Biochemist: How does a small protein grip a surface where greasy leucines lie beside charged lysine, glutamate and arginine side chains? It has to cover the hydrocarbon without stranding the charges. That is the problem at this site on the FAD assembly factor SdhE from Hyphomicrobiales.

The target sequence is: MTGLNRTSDGLDSRRKRILFRSWHRGTKEMDLLLGGYVEARIGDLEDAELDRLEHLMDAADADLLDWLTGRKPVPTEYDTDIFHAVSDFHNRDQTTN

The starting minibinder is: MSKKEKIRKAEGHIRVLENLIKLQIRHGKKHGWSIKETIEDTKEAKEMIGETKARIEKIKASN

Predicted starting complex, target first:
């Protein structure tokens, strides 16, 4: 038995690639917002949800940030369950233990 | 979109921005950033919160 990195443990190559992309976007804000969401959910998303996540991740970081923070309305093309899940992940009342 | 729904959305955006600030502070502590660096890193998000709060007040004042 080998010890594995918990963030990528048991993930297939597609999910590993998505996780890697989420932390390596090119802007720190989007690394933090998207990487946190993806790390939390990547193991539980089904293939159709992964399709929508990958599509969302193809958008420019400046646009993603503007949409998530309300500077611009999200376009219909990106107004999906995954976009709202990312938004909801960060707009919940969260406490640290 | 109703007045109540507009306010709810704007409040959600504030929570996203507040969580971003929390993540930026945690990231700065992890990487040994000074207080000055952290203030500069979080400045834009704090300004956006102020702008969004002002927008909420305008919505509340409208009919």

Structural biologist: Every structure and effect we discuss comes from prediction, with no binding measurements behind it. The binder lays two helices against the site. Each trial makes swaps in the template, meaning the best design so far, and is judged against it.

Biochemist: What happens with Leu23Phe/Glu44Asp?

Structural biologist: Leu23, on the binder's first helix, rests against target Leu32, while Glu44, on the second, forms a salt bridge with target Arg71. The pair is predicted to impair binding severely. No reliable bound arrangement emerges, so I can only suggest that the ring fits badly or the shorter acid lacks reach.

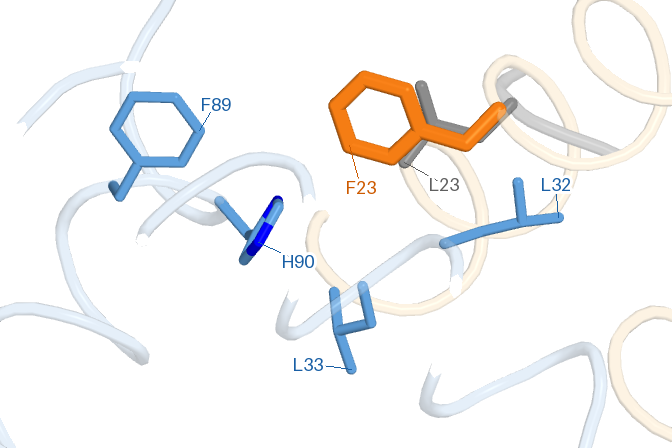
Leu23Phe is shown with the old side chain gray, the new one orange, and target Leu32, Leu33, Phe89 and His90 blue. Only one of the repeated predictions is pictured each time, with dashes for its possible hydrogen bonds; the description keeps to bonds found in a majority of the models.

Biochemist: And Leu17Tyr/Leu20Phe?

Structural biologist: Both are on the first helix, where Leu17 touches target Thr69 and Leu20 nestles among target Glu29, Leu32 and Leu33. Predicted binding is greatly reduced, and the binder's placement becomes uncertain. Aromatic rings may be too bulky for spaces that accommodate leucine.

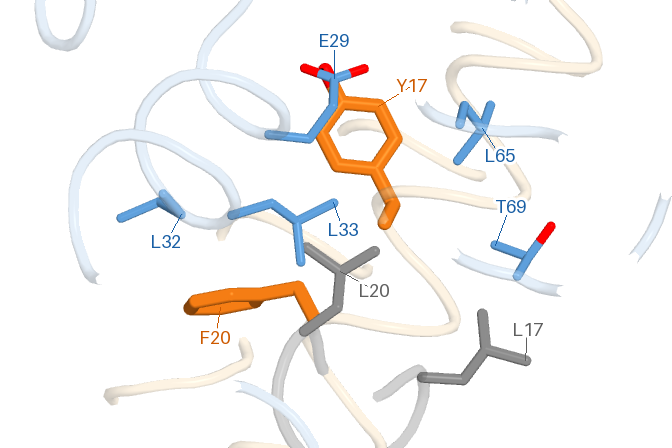
Leu17Tyr/Leu20Phe is shown with target Glu29, Leu32, Leu33, Leu65 and Thr69.

Biochemist: How does Leu20Tyr/Gln24Glu fare?

Structural biologist: Leu20 sits in that same patch, and Gln24, a turn along, grazes target Glu29 and Leu32. This is a far poorer predicted binder, with no trustworthy contacts to inspect. A ring at position 20 is again suspect, though the new acid could also repel target Glu29.

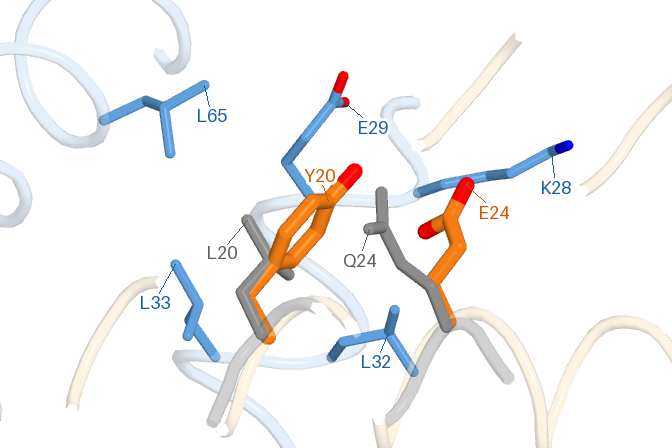
Leu20Tyr/Gln24Glu appears beside target Lys28, Glu29, Leu32, Leu33 and Leu65.

Biochemist: What about His13Tyr/Glu44Phe?

Structural biologist: His13, on the first helix, lies against target Thr69 and Gly70, and Glu44 pairs with target Arg71. These swaps are predicted to diminish binding. Tyr13 keeps the histidine's contacts and adds target Leu68, while Phe44 trades the salt bridge for contact with target Leu65. The ring at 44 may suit its charged surroundings poorly, but the two effects aren't separated.

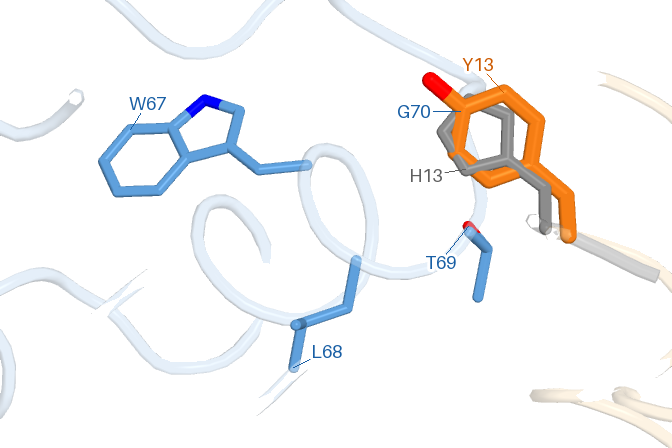
His13Tyr is drawn with target Trp67, Leu68, Thr69 and Gly70.

Biochemist: What does Arg15Thr/Glu44Tyr do?

Structural biologist: Arg15, on the first helix, leans on target Asn91, and Glu44 has its bridge to target Arg71. Predicted binding is reduced. The complex is too uncertain to say why, although lost reach at 15 and a ring at 44 are both candidates.

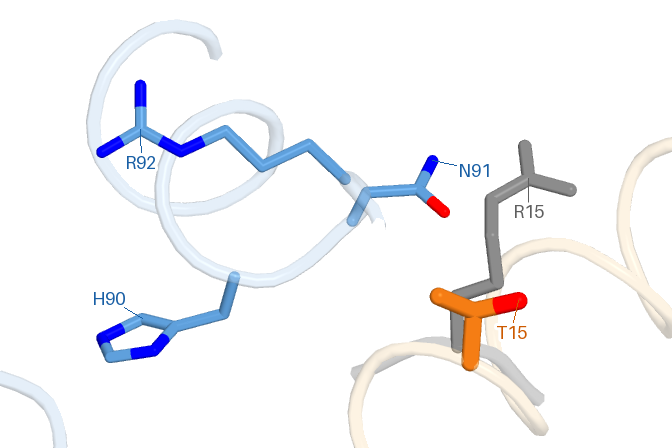
Arg15Thr appears with target His90, Asn91 and Arg92.

Biochemist: And Leu23Phe/Glu44Ala?

Structural biologist: The original residues meet target Leu32 and Arg71, respectively. The variant is a much poorer predicted binder and cannot be placed reliably. Both trials containing Phe23 fare badly, which casts suspicion on it, but both also alter Glu44.

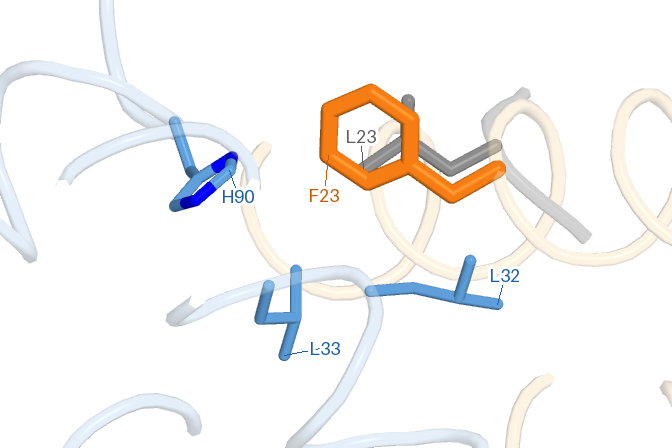
Leu23Phe is shown beside target Leu32, Leu33 and His90.

Biochemist: What comes of Leu23Ala/Asp41Leu?

Structural biologist: Leu23 covers target Leu32. Asp41, on the second helix, forms a salt bridge with target Lys28, while lying near the like charge of target Glu29. The combination is predicted to diminish binding sharply. There is no dependable geometry, but alanine offers less hydrophobic surface and leucine cannot pair with a charge, so either could hurt.

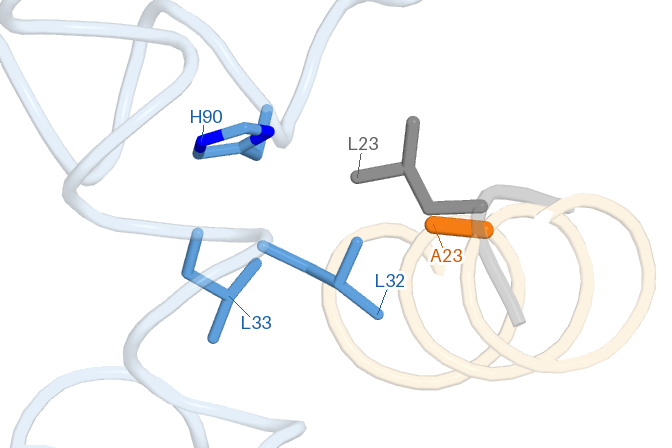
Leu23Ala is drawn with target Leu32, Leu33 and His90.

Biochemist: How about Gly12Val/Asp41Glu?

Structural biologist: Gly12, on the first helix, scarcely reaches target Asn91, and Asp41 pairs with target Lys28. This is a poorer predicted binder. Val12 does settle against Asn91, but Glu41 only brushes target Lys28 and Glu29. The charge is retained and the bridge is lost, suggesting that length matters here.

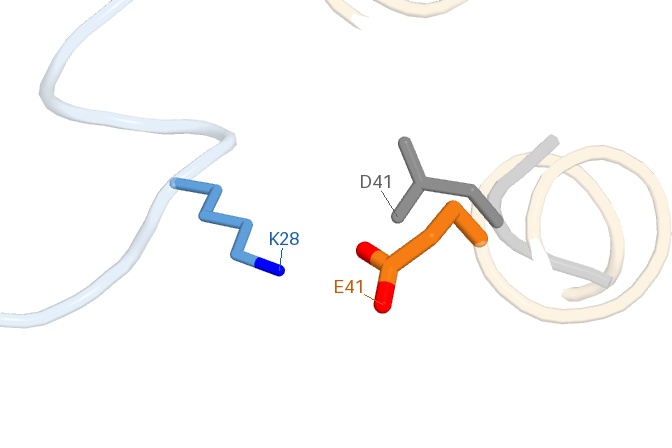
Asp41Glu appears with target Lys28.

Biochemist: What happens with Trp33Glu/Met48Trp?

Structural biologist: Trp33, in the binder's loop, touches target Lys28, and Met48, on the second helix, lies against target Thr69 and Arg71. Predicted binding is improved, and this becomes the template. Trp48 keeps those partners and adds target Leu65, while Glu33 makes no lasting contact. The broad indole plausibly buries more surface, though neither swap is tested alone. Binder Glu44 also loses its bridge to Arg71, so that pairing appears dispensable.

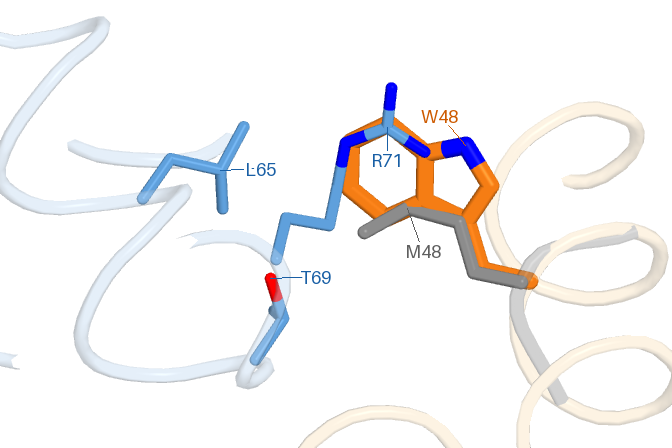
Met48Trp is shown with target Leu65, Thr69 and Arg71.

Biochemist: And Leu17Val/Leu23Val?

Structural biologist: These leucines contact target Thr69 and Leu32, respectively. The swaps are predicted to impair binding greatly, leaving no convincing placement. Valine is still hydrophobic, but it is shorter and less comfortable in a helix, and either property might be responsible.

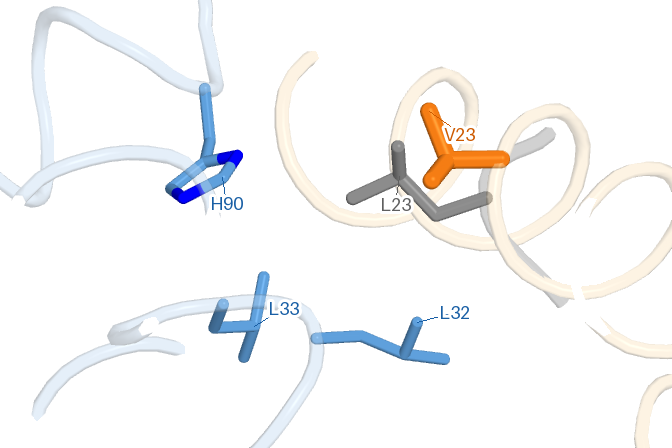
Leu23Val is shown with target Leu32, Leu33 and His90, the variant overlaid on the earlier design's pose.

Biochemist: What does Val16Ile/Leu17Asn do?

Structural biologist: In this template, Val16 on the first helix touches target Leu68 and His90, and Leu17 touches target Thr69. Predicted binding is essentially unchanged, so the template stays. Ile16 meets target Ser87, His90 and Asn91, while Asn17 remains against Thr69 and hydrogen-bonds to its backbone. Other hydrogen bonds appear, but binder Trp48 leaves target Leu65 and binder Glu51 loses a salt bridge to target Arg71. Gains and losses may cancel.

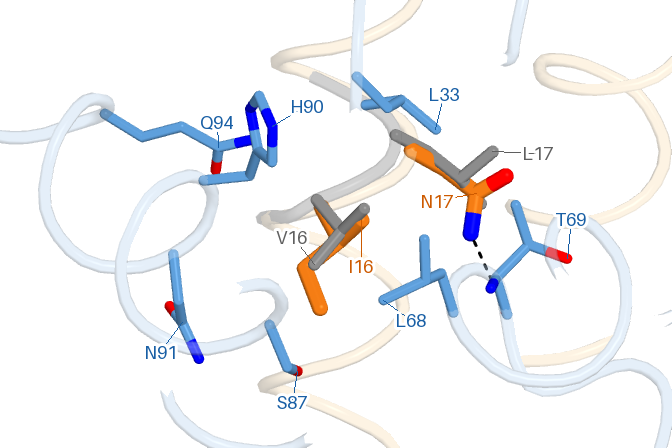
Val16Ile/Leu17Asn appears among target Leu68, Thr69, Ser87, His90 and Asn91.

Biochemist: How does His13Tyr/Gln24Leu fare?

Structural biologist: His13 rests on target Thr69 and Gly70, while Gln24 only skims target Glu29 and Leu32. The pair is predicted to boost binding, and both swaps enter the template. Tyr13 again adds target Leu68, Leu24 fits against target Lys28 and Leu32, and binder Asp41 now presses against Lys28 too. Lysine has a hydrocarbon stem that leucine can cover, so better burial is a likely reason. The result also hints that Phe44 is the liability in His13Tyr/Glu44Phe.

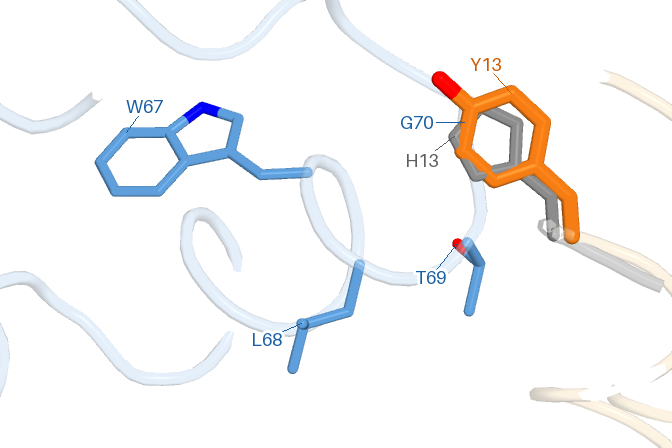
His13Tyr is shown beside target Trp67, Leu68, Thr69 and Gly70.

Biochemist: What about Asn19Gly/Glu33Arg?

Structural biologist: Asn19, on the first helix, touches and hydrogen-bonds to target His90, and Glu33 now forms a salt bridge with target Lys28. Predicted binding is sharply reduced, and the bound arrangement is unclear. Glycine removes the amide and may loosen the helix, while arginine could repel the lysine.

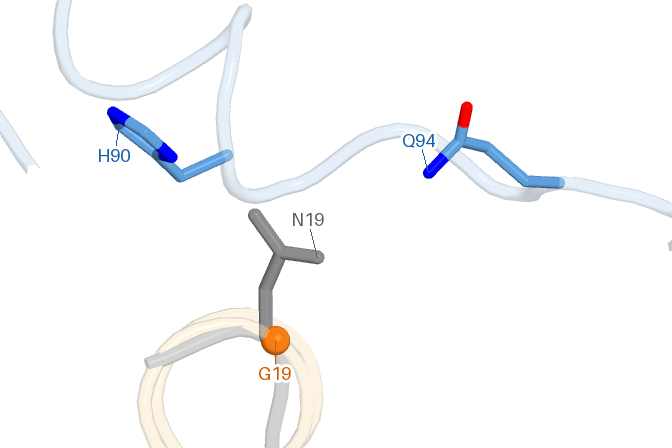
Asn19Gly is drawn with target His90 and Gln94, the variant overlaid on the earlier design's pose.

Biochemist: And Tyr13His/Leu17Pro?

Structural biologist: Tyr13 spans target Leu68, Thr69 and Gly70, with Leu17 also on Thr69. This is a far poorer predicted binder. His13 gives up Leu68 and Pro17 hardly reaches Thr69, although binder Val16 picks up target Leu33 and Leu68. Proline lacks the backbone hydrogen that a helix needs, so distortion probably adds to the lost packing.

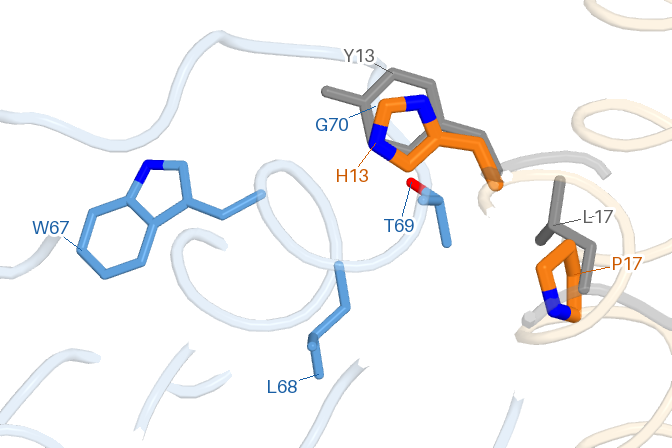
Tyr13His/Leu17Pro appears with target Trp67, Leu68, Thr69 and Gly70.

Biochemist: What comes of Arg15Phe/Asp41Gly?

Structural biologist: Arg15 lies against target Asn91 and hydrogen-bonds to it, while Asp41 holds target Lys28 through packing and a salt bridge. The swaps are predicted to diminish binding greatly. Phe15 spreads over target Asn91, Arg92 and Asp93 without the hydrogen bond, and Gly41 has only a glancing contact with target Glu29. Wider contact apparently cannot make up for lost polar pairings and perhaps a floppier helix.

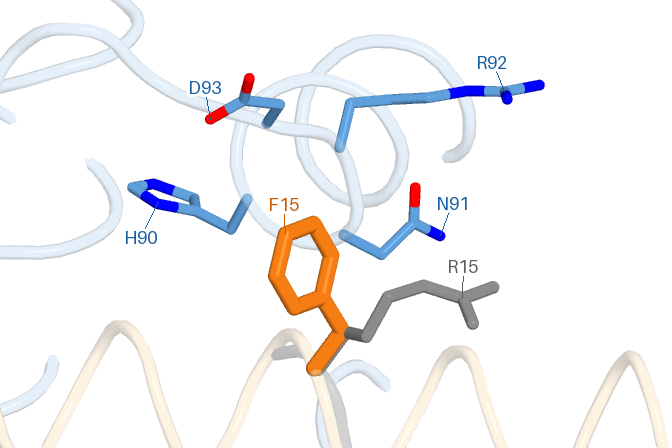
Arg15Phe is shown with target His90, Asn91, Arg92 and Asp93.

Biochemist: How about Leu17Asn/Trp48Met?

Structural biologist: Leu17 meets target Thr69, and Trp48 covers target Leu65, Thr69 and Arg71. Predicted binding is about the same, and the template is retained. Asn17 again hydrogen-bonds to the Thr69 backbone, and binder Leu24 gains target Glu29. Met48 keeps only Arg71, which loses its bridge to binder Glu51. Either the gains offset the losses, or tryptophan matters less than its contacts suggest.

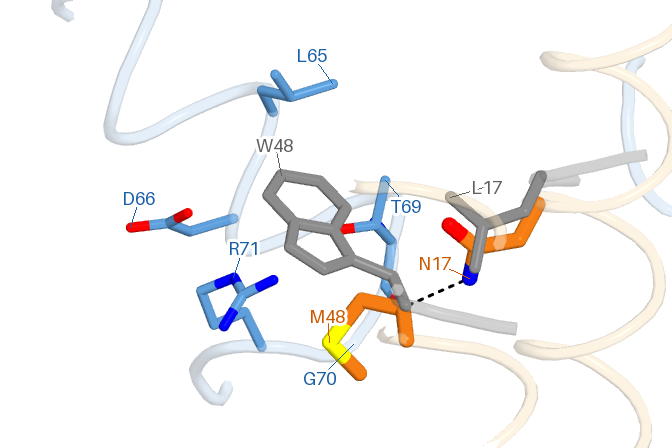
Leu17Asn/Trp48Met is drawn with target Leu65, Asp66, Thr69, Gly70 and Arg71.

Biochemist: What happens with Val16Ile/Glu44Arg?

Structural biologist: Here Val16 touches target His90 and Asn91, and Glu44 has no steady partner on the target. The result is a better predicted binder and becomes the template. Ile16 adds target Ser87, Arg44 forms a salt bridge with target Glu29, and binder Thr52 gains a hydrogen bond to target Arg71. Since Glu44 lies near Glu29 in an earlier template, reversing its charge is an attractive explanation, but isoleucine may contribute too.

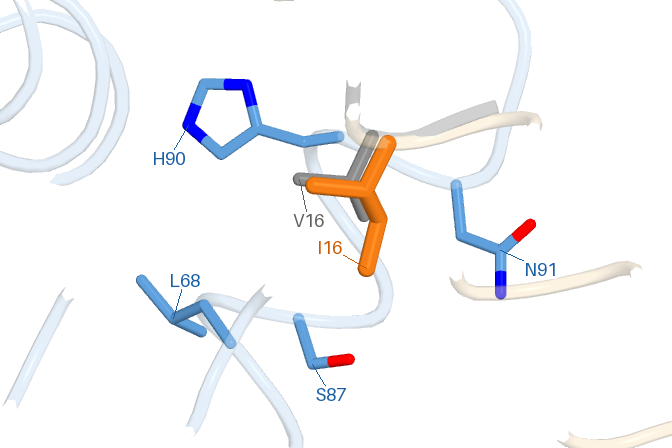
Val16Ile appears beside target Leu68, Ser87, His90 and Asn91.

Biochemist: Which design is best overall?

Structural biologist: That one, carrying His13Tyr/Val16Ile/Gln24Leu/Trp33Glu/Glu44Arg/Met48Trp. Its predicted binding is greatly improved over the start, and its interface is modelled with confidence.

Its sequence is: MSKKEKIRKAEGYIRILENLIKLLIRHGKKHGESIKETIEDTKRAKEWIGETKARIEKIKASN

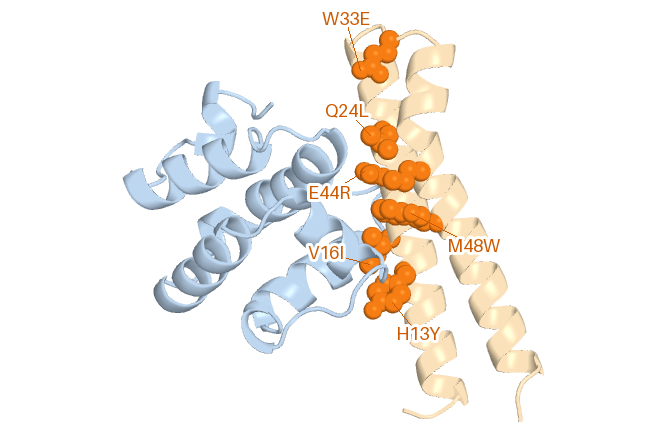
The whole final complex is shown with the target pale blue, the binder pale orange, and side chains that differ from the start as orange spheres.

Biochemist: So what does this target want from a binder?

Structural biologist: The predictions favor an aliphatic core on the first helix, with leucines at 20, 23 and 24 covering the patch around target Leu32 and Leu33, and His27 alongside. Nearby, they favor Ile16 against target Ser87, His90 and Asn91, with hydrogen bonds from binder Arg15 and Asn19. Aromatic rings fit at binder positions 13 and 48, around target Thr69, although methionine at 48 does comparably when paired with asparagine at 17.

They also favor matching the target's charges: binder Asp41 and Glu33 for target Lys28, binder Arg44 for target Glu29, and binder Glu51, helped by Thr52, for target Arg71.

Because the swaps come in pairs, these individual preferences remain inferences. With that caution, the predictions argue against rings at binder positions 20, 23 and 44, shorter side chains at 23, replacing Asp41 even with glutamate, and introducing proline or glycine into the contacting helices.